The target is an amine oxidase from Actinomycetes, or possibly one domain of it.

Target sequence: MDVVVEWVDVRDGLPGDGMPVAGATSGTYPPEDGTGPGEDFWIVLPMRFARHYVSEDGTEHRDCFVDSDGVVRLPYGRPSDEQVTHWAALPSLPGMGVRLVLGEDARKAWGKATSRE

Starting minibinder sequence: NRRRYWRERVERLKREIAVLAKEVQERVDSIEDIQEVIDAYVEVQIIWLQFKEAVENDPDVDEEEAERIFRRLRRAKRFLLSRFLALLWRMQ

The two are predicted to dock like this:
Amino acid sequence: MDVVVEWVDVRDGLPGDGMPVAGATSGTYPPEDGTGPGEDFWIVLPMRFARHYVSEDGTEHRDCFVDSDGVVRLPYGRPSDEQVTHWAALPSLPGMGVRLVLGEDARKAWGKATSRE
Amino acid sequence: NRRRYWRERVERLKREIAVLAKEVQERVDSIEDIQEVIDAYVEVQIIWLQFKEAVENDPDVDEEEAERIFRRLRRAKRFLLSRFLALLWRMQ
């Protein structure tokens, strides 16, 4: 019954193109009241790895992690406000796949989900 | 009087977002049902879209304040996504 999670340091290897992963993500939250240095975080988030990705502003990215909001994060060691330090394969339910839905497709998917009971 | 409509809508959504974001931050670690996490995420995403529409249609919006509110909603979504992974791993 033990769940073994094999974390991979991004400097040792990157996921395959299009692979959904759990990304260990580090960064700093800005302070809510605009004062002080903010709050450091290290949190595990689902995301998808992409060898090539064009963000909504038209910027091209290579070898990046993309979350459900389309936010691009680079592997640790490259310039990014938030960086992915480690990744692991996402868990799946038996007989089900995990799909990260992005952008305009996310809006359509949310419409269908909110109309269901 | 369409300009007044959108300004009032921005102000209403700001209050609703404050309540929702606080509830997520306080409750997320205690949610044990993965469907409840999914439902909360959808609720946050719907209000995000409503606020985005209202901000885009309000020429008098305080852009710095709006960006802070978007960041607060994004933080709430990240808490919910992290909880989603934790619960999904427990279901393995």
């Amino acid at each position: 019954m033990d769940v073994v999670v094999e974390w991979v340091d991004v400097r040792d290897g990157l996921p395959g193109d299009g692979m959904p992963v759990a990304g260990a993500t580090s960064g700093t939250y800005p302070p809510e009241d605009g004062t002080g240095p903010g709050e450091d975080f290290w949190i595990v988030l689902p995301m998808r790895f992409a060898r090539h990705y064009v963000s909504e502003d038209g910027t091209e990215h290579r070898d990046c992690f993309v979350d459900s909001d389309g936010v691009v994060r680079l592997p640790y060691g490259r310039p990014s406000d938030e960086q992915v330090t480690h990744w692991a394969a996402l868990p799946s339910l038996p007989g089900m796949g995990v799909r990260l839905v992005l952008g305009e497709d996310a809006r359509k998917a949310w419409g269908k989900a909110t109309s269901r009971e | 009087n369409r300009r007044r409509y959108w300004r009032e809508r921005v102000e209403r959504l700001k209050r609703e977002i404050a309540v929702l974001a606080k509830e997520v931050q306080e409750r997320v670690d205690s949610i044990e049902d993965i469907q409840e996490v999914i439902d909360a995420y959808v609720e946050v995403q719907i209000i995000w879209l409503q606020f985005k529409e209202a901000v885009e249609n309000d020429p008098d919006v305080d852009e710095e304040e709006a960006e802070r509110i978007f960041r607060r909603l994004r933080r709430a979504k990240r808490f919910l996504l992290s909880r989603f992974l934790a619960l999904l791993w427990r279901m393995q």

All structures and changes in binding described here are computational predictions, and none has been checked by experiment.

The first design changes binder Phe84 to His in helix 3. The starting sequence, which serves as the template until a design improves on it, cannot be placed reliably on the target, so none of its residues has assignable contacts. Predicted binding is essentially unchanged, and Phe84 is retained. The smaller, more polar ring leaves the placement just as uncertain.

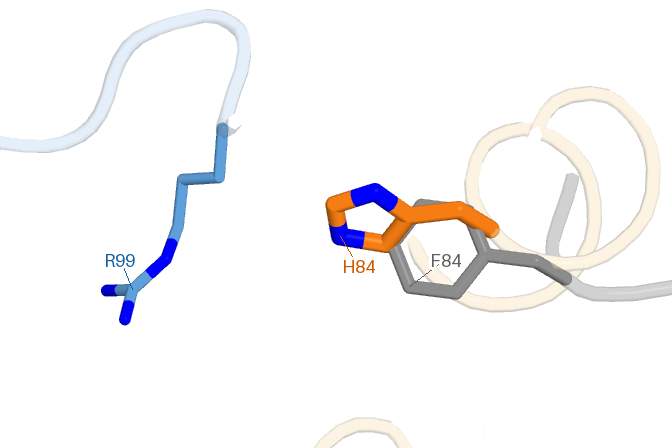
Binder Phe84 to His near target Arg99, with the old side chain in gray, the new one in orange and target residues in blue. Only one of the repeated predictions is pictured each time, with dashes for its possible hydrogen bonds; the text follows the consensus of the predictions, so the two can differ.

Leu85 to Glu and Leu88 to Gly together remove two aliphatic side chains from helix 3 of the binder. This design is predicted to bind more weakly and is set aside. It has no dependable binding mode either. Lost hydrophobic surface, the added charge or the low helix propensity of glycine could each contribute.

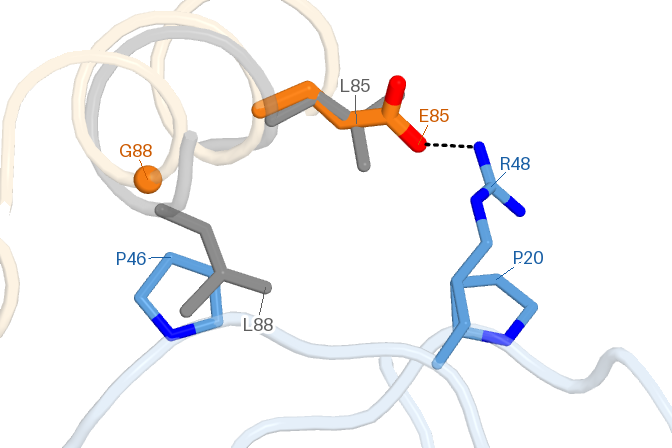
Binder Leu85 to Glu and Leu88 to Gly, with the old binder overlaid on the new pose and target Pro20, Pro46 and Arg48 drawn.

Binder Leu85 to Met, made alone, exchanges a branched hydrophobic side chain for a linear, more flexible one. The replacement is predicted to be deleterious, and leucine stays. The complex remains poorly defined, but because methionine is also nonpolar, the result suggests that shape matters at this position.

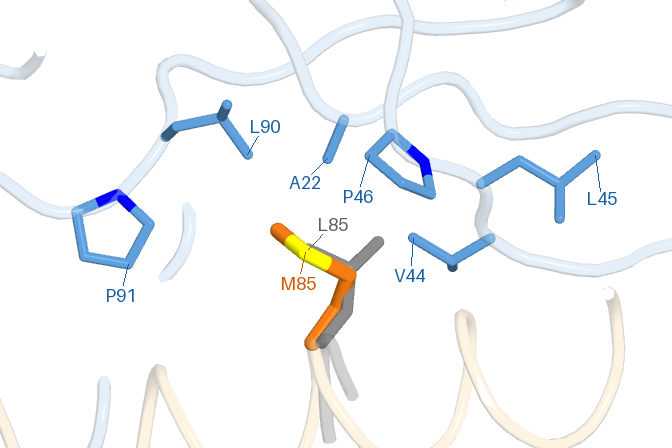
Binder Leu85 to Met among target Val44, Leu45, Pro46 and Pro91.

The next design combines Ile46 to Asn in binder helix 2 with Arg71 to Tyr, Leu81 to Ala and Leu88 to Phe in helix 3. Predicted binding is weaker, and none of the replacements is kept. With no reliable placement and several simultaneous changes, the loss cannot be traced to one side chain.

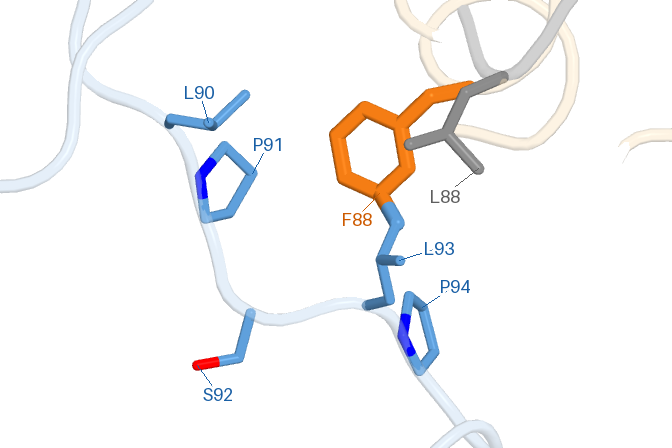
Binder Leu88 to Phe beside the target segment from Leu90 to Pro94.

Leu88 to Phe is then paired with Arg68 to Lys, which preserves a positive charge earlier in binder helix 3. The pair is predicted to be damaging, so the template stands. The binder again lacks a defined position. Both designs containing Phe88 fare worse, which may mean that an aromatic ring fits poorly there, although neither isolates it.

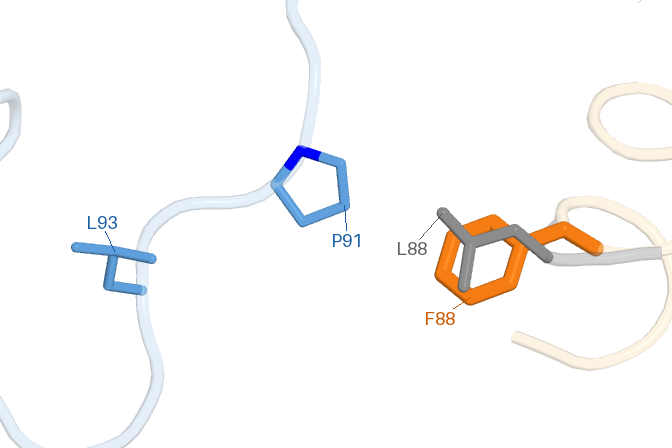
Binder Leu88 to Phe with target Pro91 and Leu93.

Binder Arg78 to His puts a compact, largely neutral ring in place of a long cation in helix 3, whose contacts in the template are unknown. The design is predicted to bind more tightly and becomes the template. The binder now takes a well-defined position, with His78 hydrogen bonding to target Tyr29 and packing against target Tyr29 and Leu45. Imidazole probably suits these strand residues because it offers both a hydrogen-bonding nitrogen and a flat face for nonpolar contact.

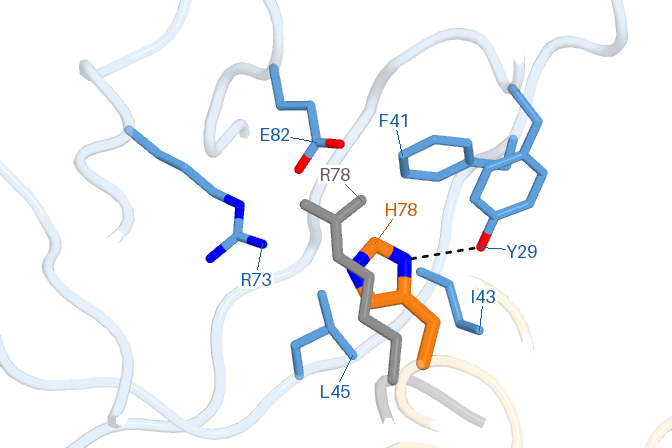
Binder Arg78 to His with target Tyr29, Phe41, Ile43, Leu45, Arg73 and Glu82.

In the new template, binder Arg68 only grazes Glu32 in a target loop. Changing Arg68 to His is predicted to be neutral, and arginine is retained. His68 lies against target Glu32 and hydrogen bonds to its backbone, while target Ile43 gains contact with binder His78 and loses it with binder Ser82. The added hydrogen bond may be worth little on a loop where water can compete for it.

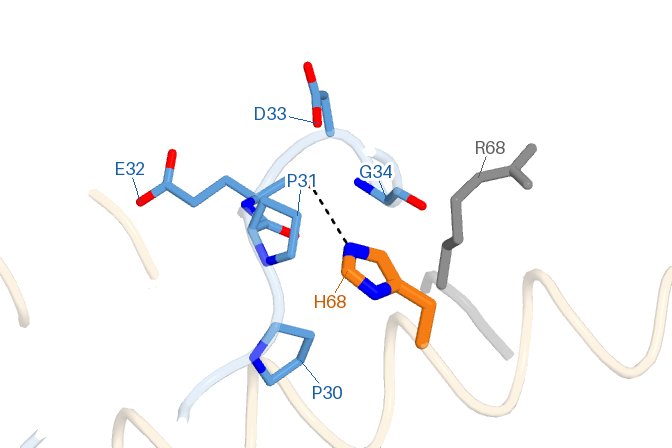
Binder Arg68 to His alongside the target loop from Pro30 to Gly34.

Ile47 to Leu alters a residue of binder helix 2 that has no persistent contact with the target. Predicted binding stays about the same, and the template is unchanged. Leu47 also stays clear of the target, as fits a mild exchange between isomers outside the interface.

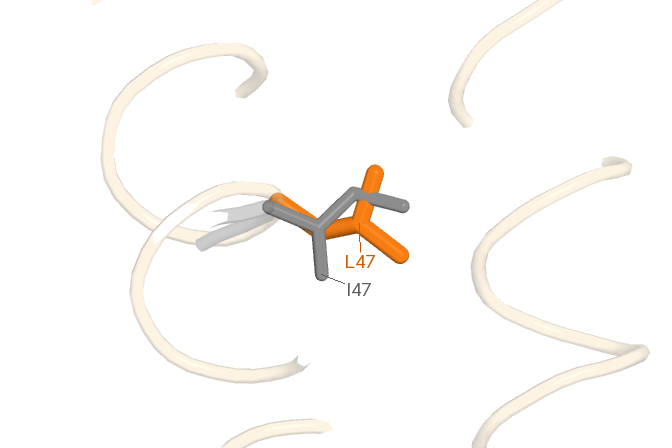
Binder Ile47 to Leu, with no target residue near enough to be drawn.

Binder Arg75, in helix 3, rests against target Tyr29 and forms a salt bridge with target Glu39. With Arg75 to Asn, the binder is predicted to bind more weakly, and the replacement is dropped. The complex is no longer modelled with confidence. A short, neutral amide cannot preserve the ion pair, which is a likely cause.

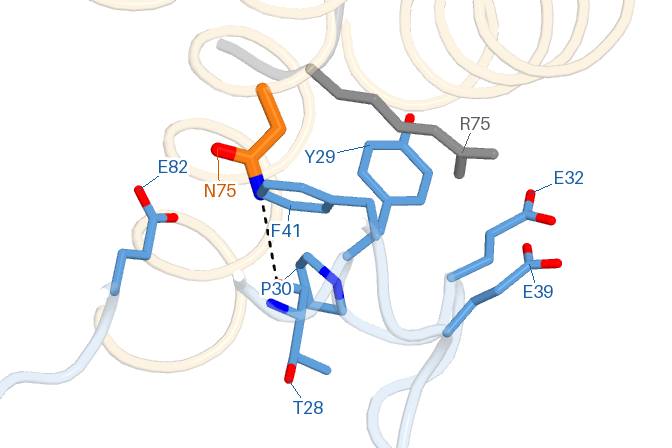
Binder Arg75 to Asn with target Tyr29, Glu32, Glu39 and their neighbors.

Arg75 to His places a ring at the same binder position, in place of the arginine that engages target Tyr29 and Glu39. Predicted binding is much weaker, and the template keeps arginine. The defined placement is again lost. Histidine, like asparagine, probably lacks the reach and steady positive charge needed at target Glu39, though this does not explain its larger penalty.

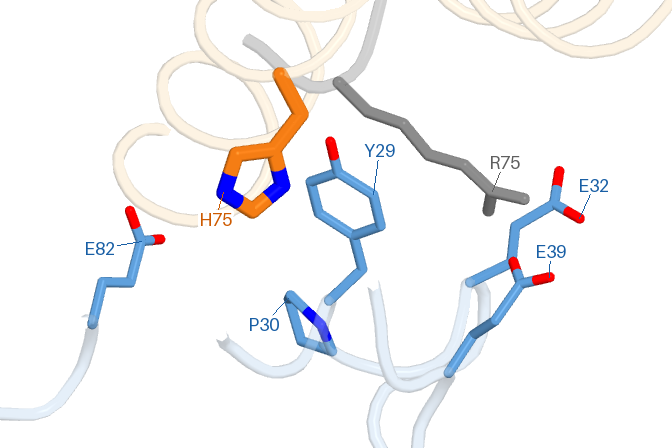
Binder Arg75 to His with target Tyr29, Pro30, Glu32, Glu39 and Glu82.

Near the end of helix 3, binder Trp89 covers a hydrophobic patch formed by target Val5, Trp7, Ala22 and Val44. Trp89 to Gly is predicted to be strongly deleterious and is not adopted. No reliable binding mode remains. Removing the indole presumably leaves the patch uncovered, and glycine may also loosen the end of the helix.

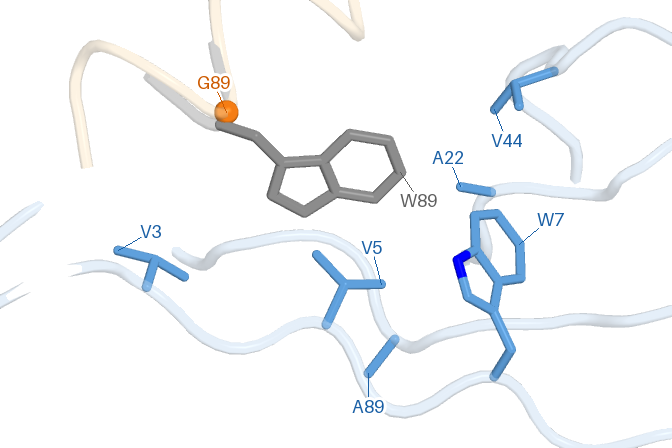
Binder Trp89 to Gly facing target Val5, Trp7, Ala22 and Val44.

Another design joins binder Ile38 to Ala, at a helix 2 position with no lasting target contact, with Arg75 to Lys, at the position that meets target Tyr29 and Glu39. The combination is predicted to be advantageous, and both replacements enter the template. Lys75 keeps the packing and the salt bridge, while Ala38 just brushes target Trp110. Set beside the asparagine and histidine results, this suggests that position 75 needs a long cation, with methylene groups to lie on the tyrosine and a charged tip to reach the glutamate. The contacts change too little to explain the gain, and neither replacement can be credited alone.

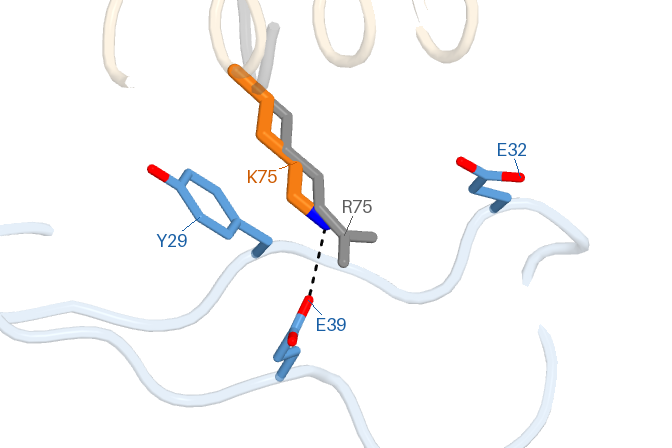
Binder Arg75 to Lys with target Tyr29, Glu32 and Glu39.

Gln35 to Asn, Arg68 to His, Leu81 to Trp and Leu88 to Val are next made together in the binder. In the template, Gln35 hydrogen bonds to target Thr114, Arg68 skims target Glu32 and Gly34, Leu81 lies against target Pro46, and Leu88 against target Pro91. The design is predicted to bind far more weakly and is discarded. Its position on the target becomes uncertain. His68 is tolerated alone in an earlier template, so suspicion falls on the others: tryptophan may crowd target Pro46, valine is shorter and less suited to a helix than leucine, and asparagine may fall short of target Thr114.

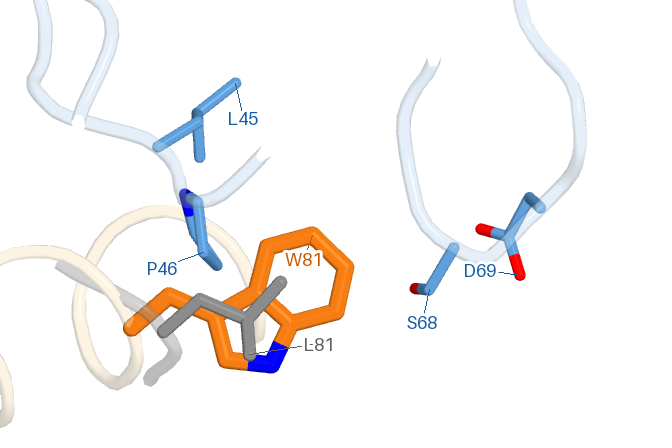
Binder Leu81 to Trp with target Leu45, Pro46, Ser68 and Asp69.

Tyr41 to Phe removes the hydroxyl from a residue of binder helix 2 that makes marginal contact with target Ser68. The replacement is predicted to be tolerated, with no clear gain, and is not carried forward. Phe41 has no steady partner on the target, which implies that the original contact contributes little.

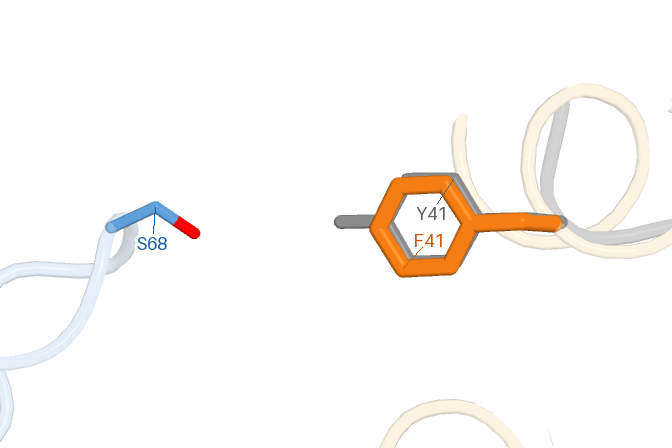
Binder Tyr41 to Phe near target Ser68.

Binder Arg71, in helix 3, packs against Pro30 in a target loop. After the replacement of Arg71 to Asn, predicted binding is stronger, and this design becomes the template. Asn71 keeps the contact with target Pro30, the binder shifts on the target, and binder Arg68 comes to rest against target Asp33. The shorter side chain may let this part of the helix settle more comfortably beside the loop, where proline offers no charge for an arginine to pair with.

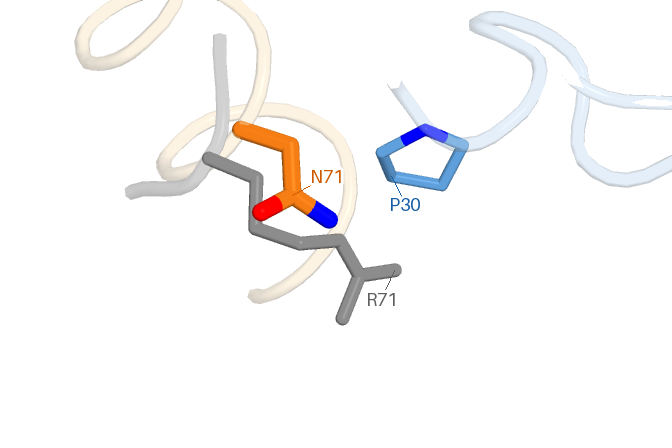
Binder Arg71 to Asn beside target Pro30.

Gln92 to Leu changes the C-terminal residue of the binder, which contacts target Val3 and Pro91 and hydrogen bonds to the backbone of target Ser92. The replacement is predicted to be damaging, and glutamine stays. Leu92 keeps only the contact with target Pro91, while binder Leu81 gains one with target Leu45. A leucine side chain cannot hydrogen bond, and the packing gained elsewhere apparently does not compensate.

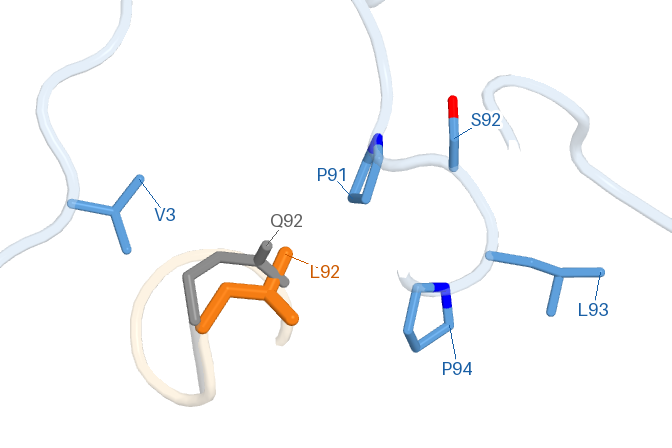
Binder Gln92 to Leu with target Val3 and the segment from Pro91 to Pro94.

Gln92 to Asp puts a shorter, acidic side chain in place of the same binder glutamine, the partner of target Val3, Pro91 and Ser92. This design is predicted to bind more weakly than the template and is not kept. Asp92 loses those contacts and only just reaches target Met1. Taken with the leucine result, this suggests that the site favors both the length of glutamine and its neutral, hydrogen-bonding amide.

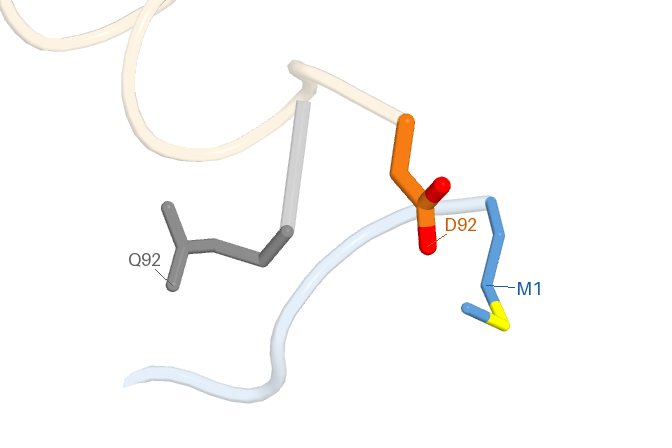
Binder Gln92 to Asp near target Met1, with the old binder overlaid on the new pose.

Binder Phe79, in helix 3, leans on target Ile43. Phe79 to Lys leaves predicted binding about level, so the template keeps phenylalanine. Lys79 makes no persistent target contact. Target Ile43 also loses binder Ser82 but gains binder His78, and binder Arg74 forms a salt bridge with target Glu82. These gains may offset the losses, or the phenyl contact may simply be a minor one.

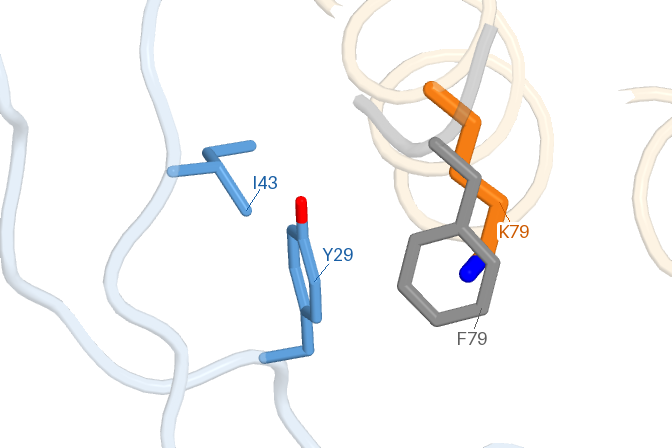
Binder Phe79 to Lys with target Tyr29 and Ile43.

Ile34 to Pro, Val42 to Asn and Phe51 to Tyr in binder helix 2 are combined with Arg90 to Ala in helix 3. None of the original residues is in steady contact with the target. The set is predicted to be beneficial and is carried forward. The new residues make no steady contacts either, but binder Arg74 gains a salt bridge with target Glu82 while approaching the like charge of target Arg73. The effect is probably indirect, perhaps through an adjustment of the helices. The contacts do not settle the cause, and no single replacement can be credited.

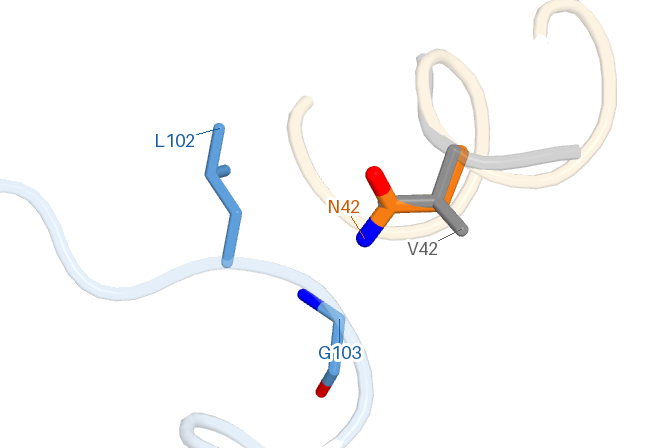
Binder Val42 to Asn with target Leu102 and Gly103, the old binder being overlaid on the new pose.

This last design is the best overall and is predicted to bind far more tightly than the starting sequence, with a confidently modelled interface. It carries Ile34 to Pro, Ile38 to Ala, Val42 to Asn, Phe51 to Tyr, Arg71 to Asn, Arg75 to Lys, Arg78 to His and Arg90 to Ala.

Final minibinder sequence: NRRRYWRERVERLKREIAVLAKEVQERVDSIEDPQEVADAYNEVQIIWLQYKEAVENDPDVDEEEAERIFNRLRKAKHFLLSRFLALLWAMQ

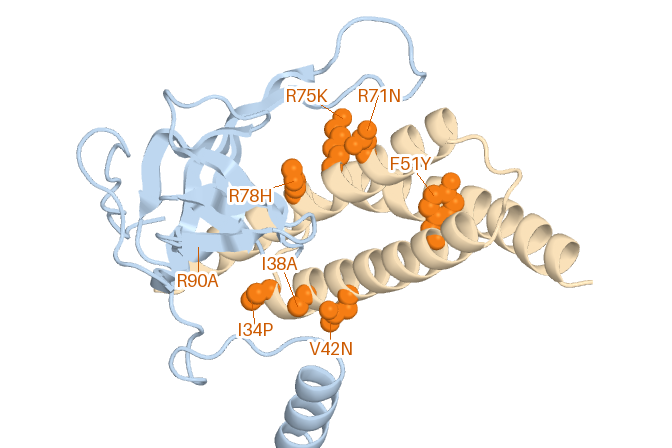
The whole final complex, with the target in pale blue, the binder in pale orange and side chains that differ from the start as orange spheres.

For this target, the predictions favor a binder that presents one long helix, polar and positively charged at one end of its contact face and hydrophobic at the other. At the polar end, they favor lysine or arginine at binder position 75, against target Tyr29 and Glu39, and asparagine over arginine at position 71, against target Pro30. Binder Arg72, Arg74 and Lys77 add modelled salt bridges to target Glu32, Glu82 and Asp69, respectively, although these positions are not varied. In the middle, histidine is preferred to arginine at binder position 78, where it packs against target Tyr29 and Leu45 and hydrogen bonds to the tyrosine. Binder Ser82, also unvaried, hydrogen bonds to the backbone of target Val44.

At the hydrophobic end, the predictions favor keeping binder Leu81, Leu85 and Leu88 over the surface formed by target Val44, Leu45, Pro46, Pro91 and Leu93, though only Leu85 is tested alone. They also favor the large ring of binder Trp89 on the patch around target Trp7, and the amide of binder Gln92 at the backbone of target Ser92. The changes to avoid, on these predictions, are shorter neutral residues at binder position 75, methionine at 85, glycine at 89, and leucine or aspartate at 92. The single replacements made at binder positions 41, 47, 68, 79 and 84 have little effect on predicted binding, so these sites appear to allow more freedom.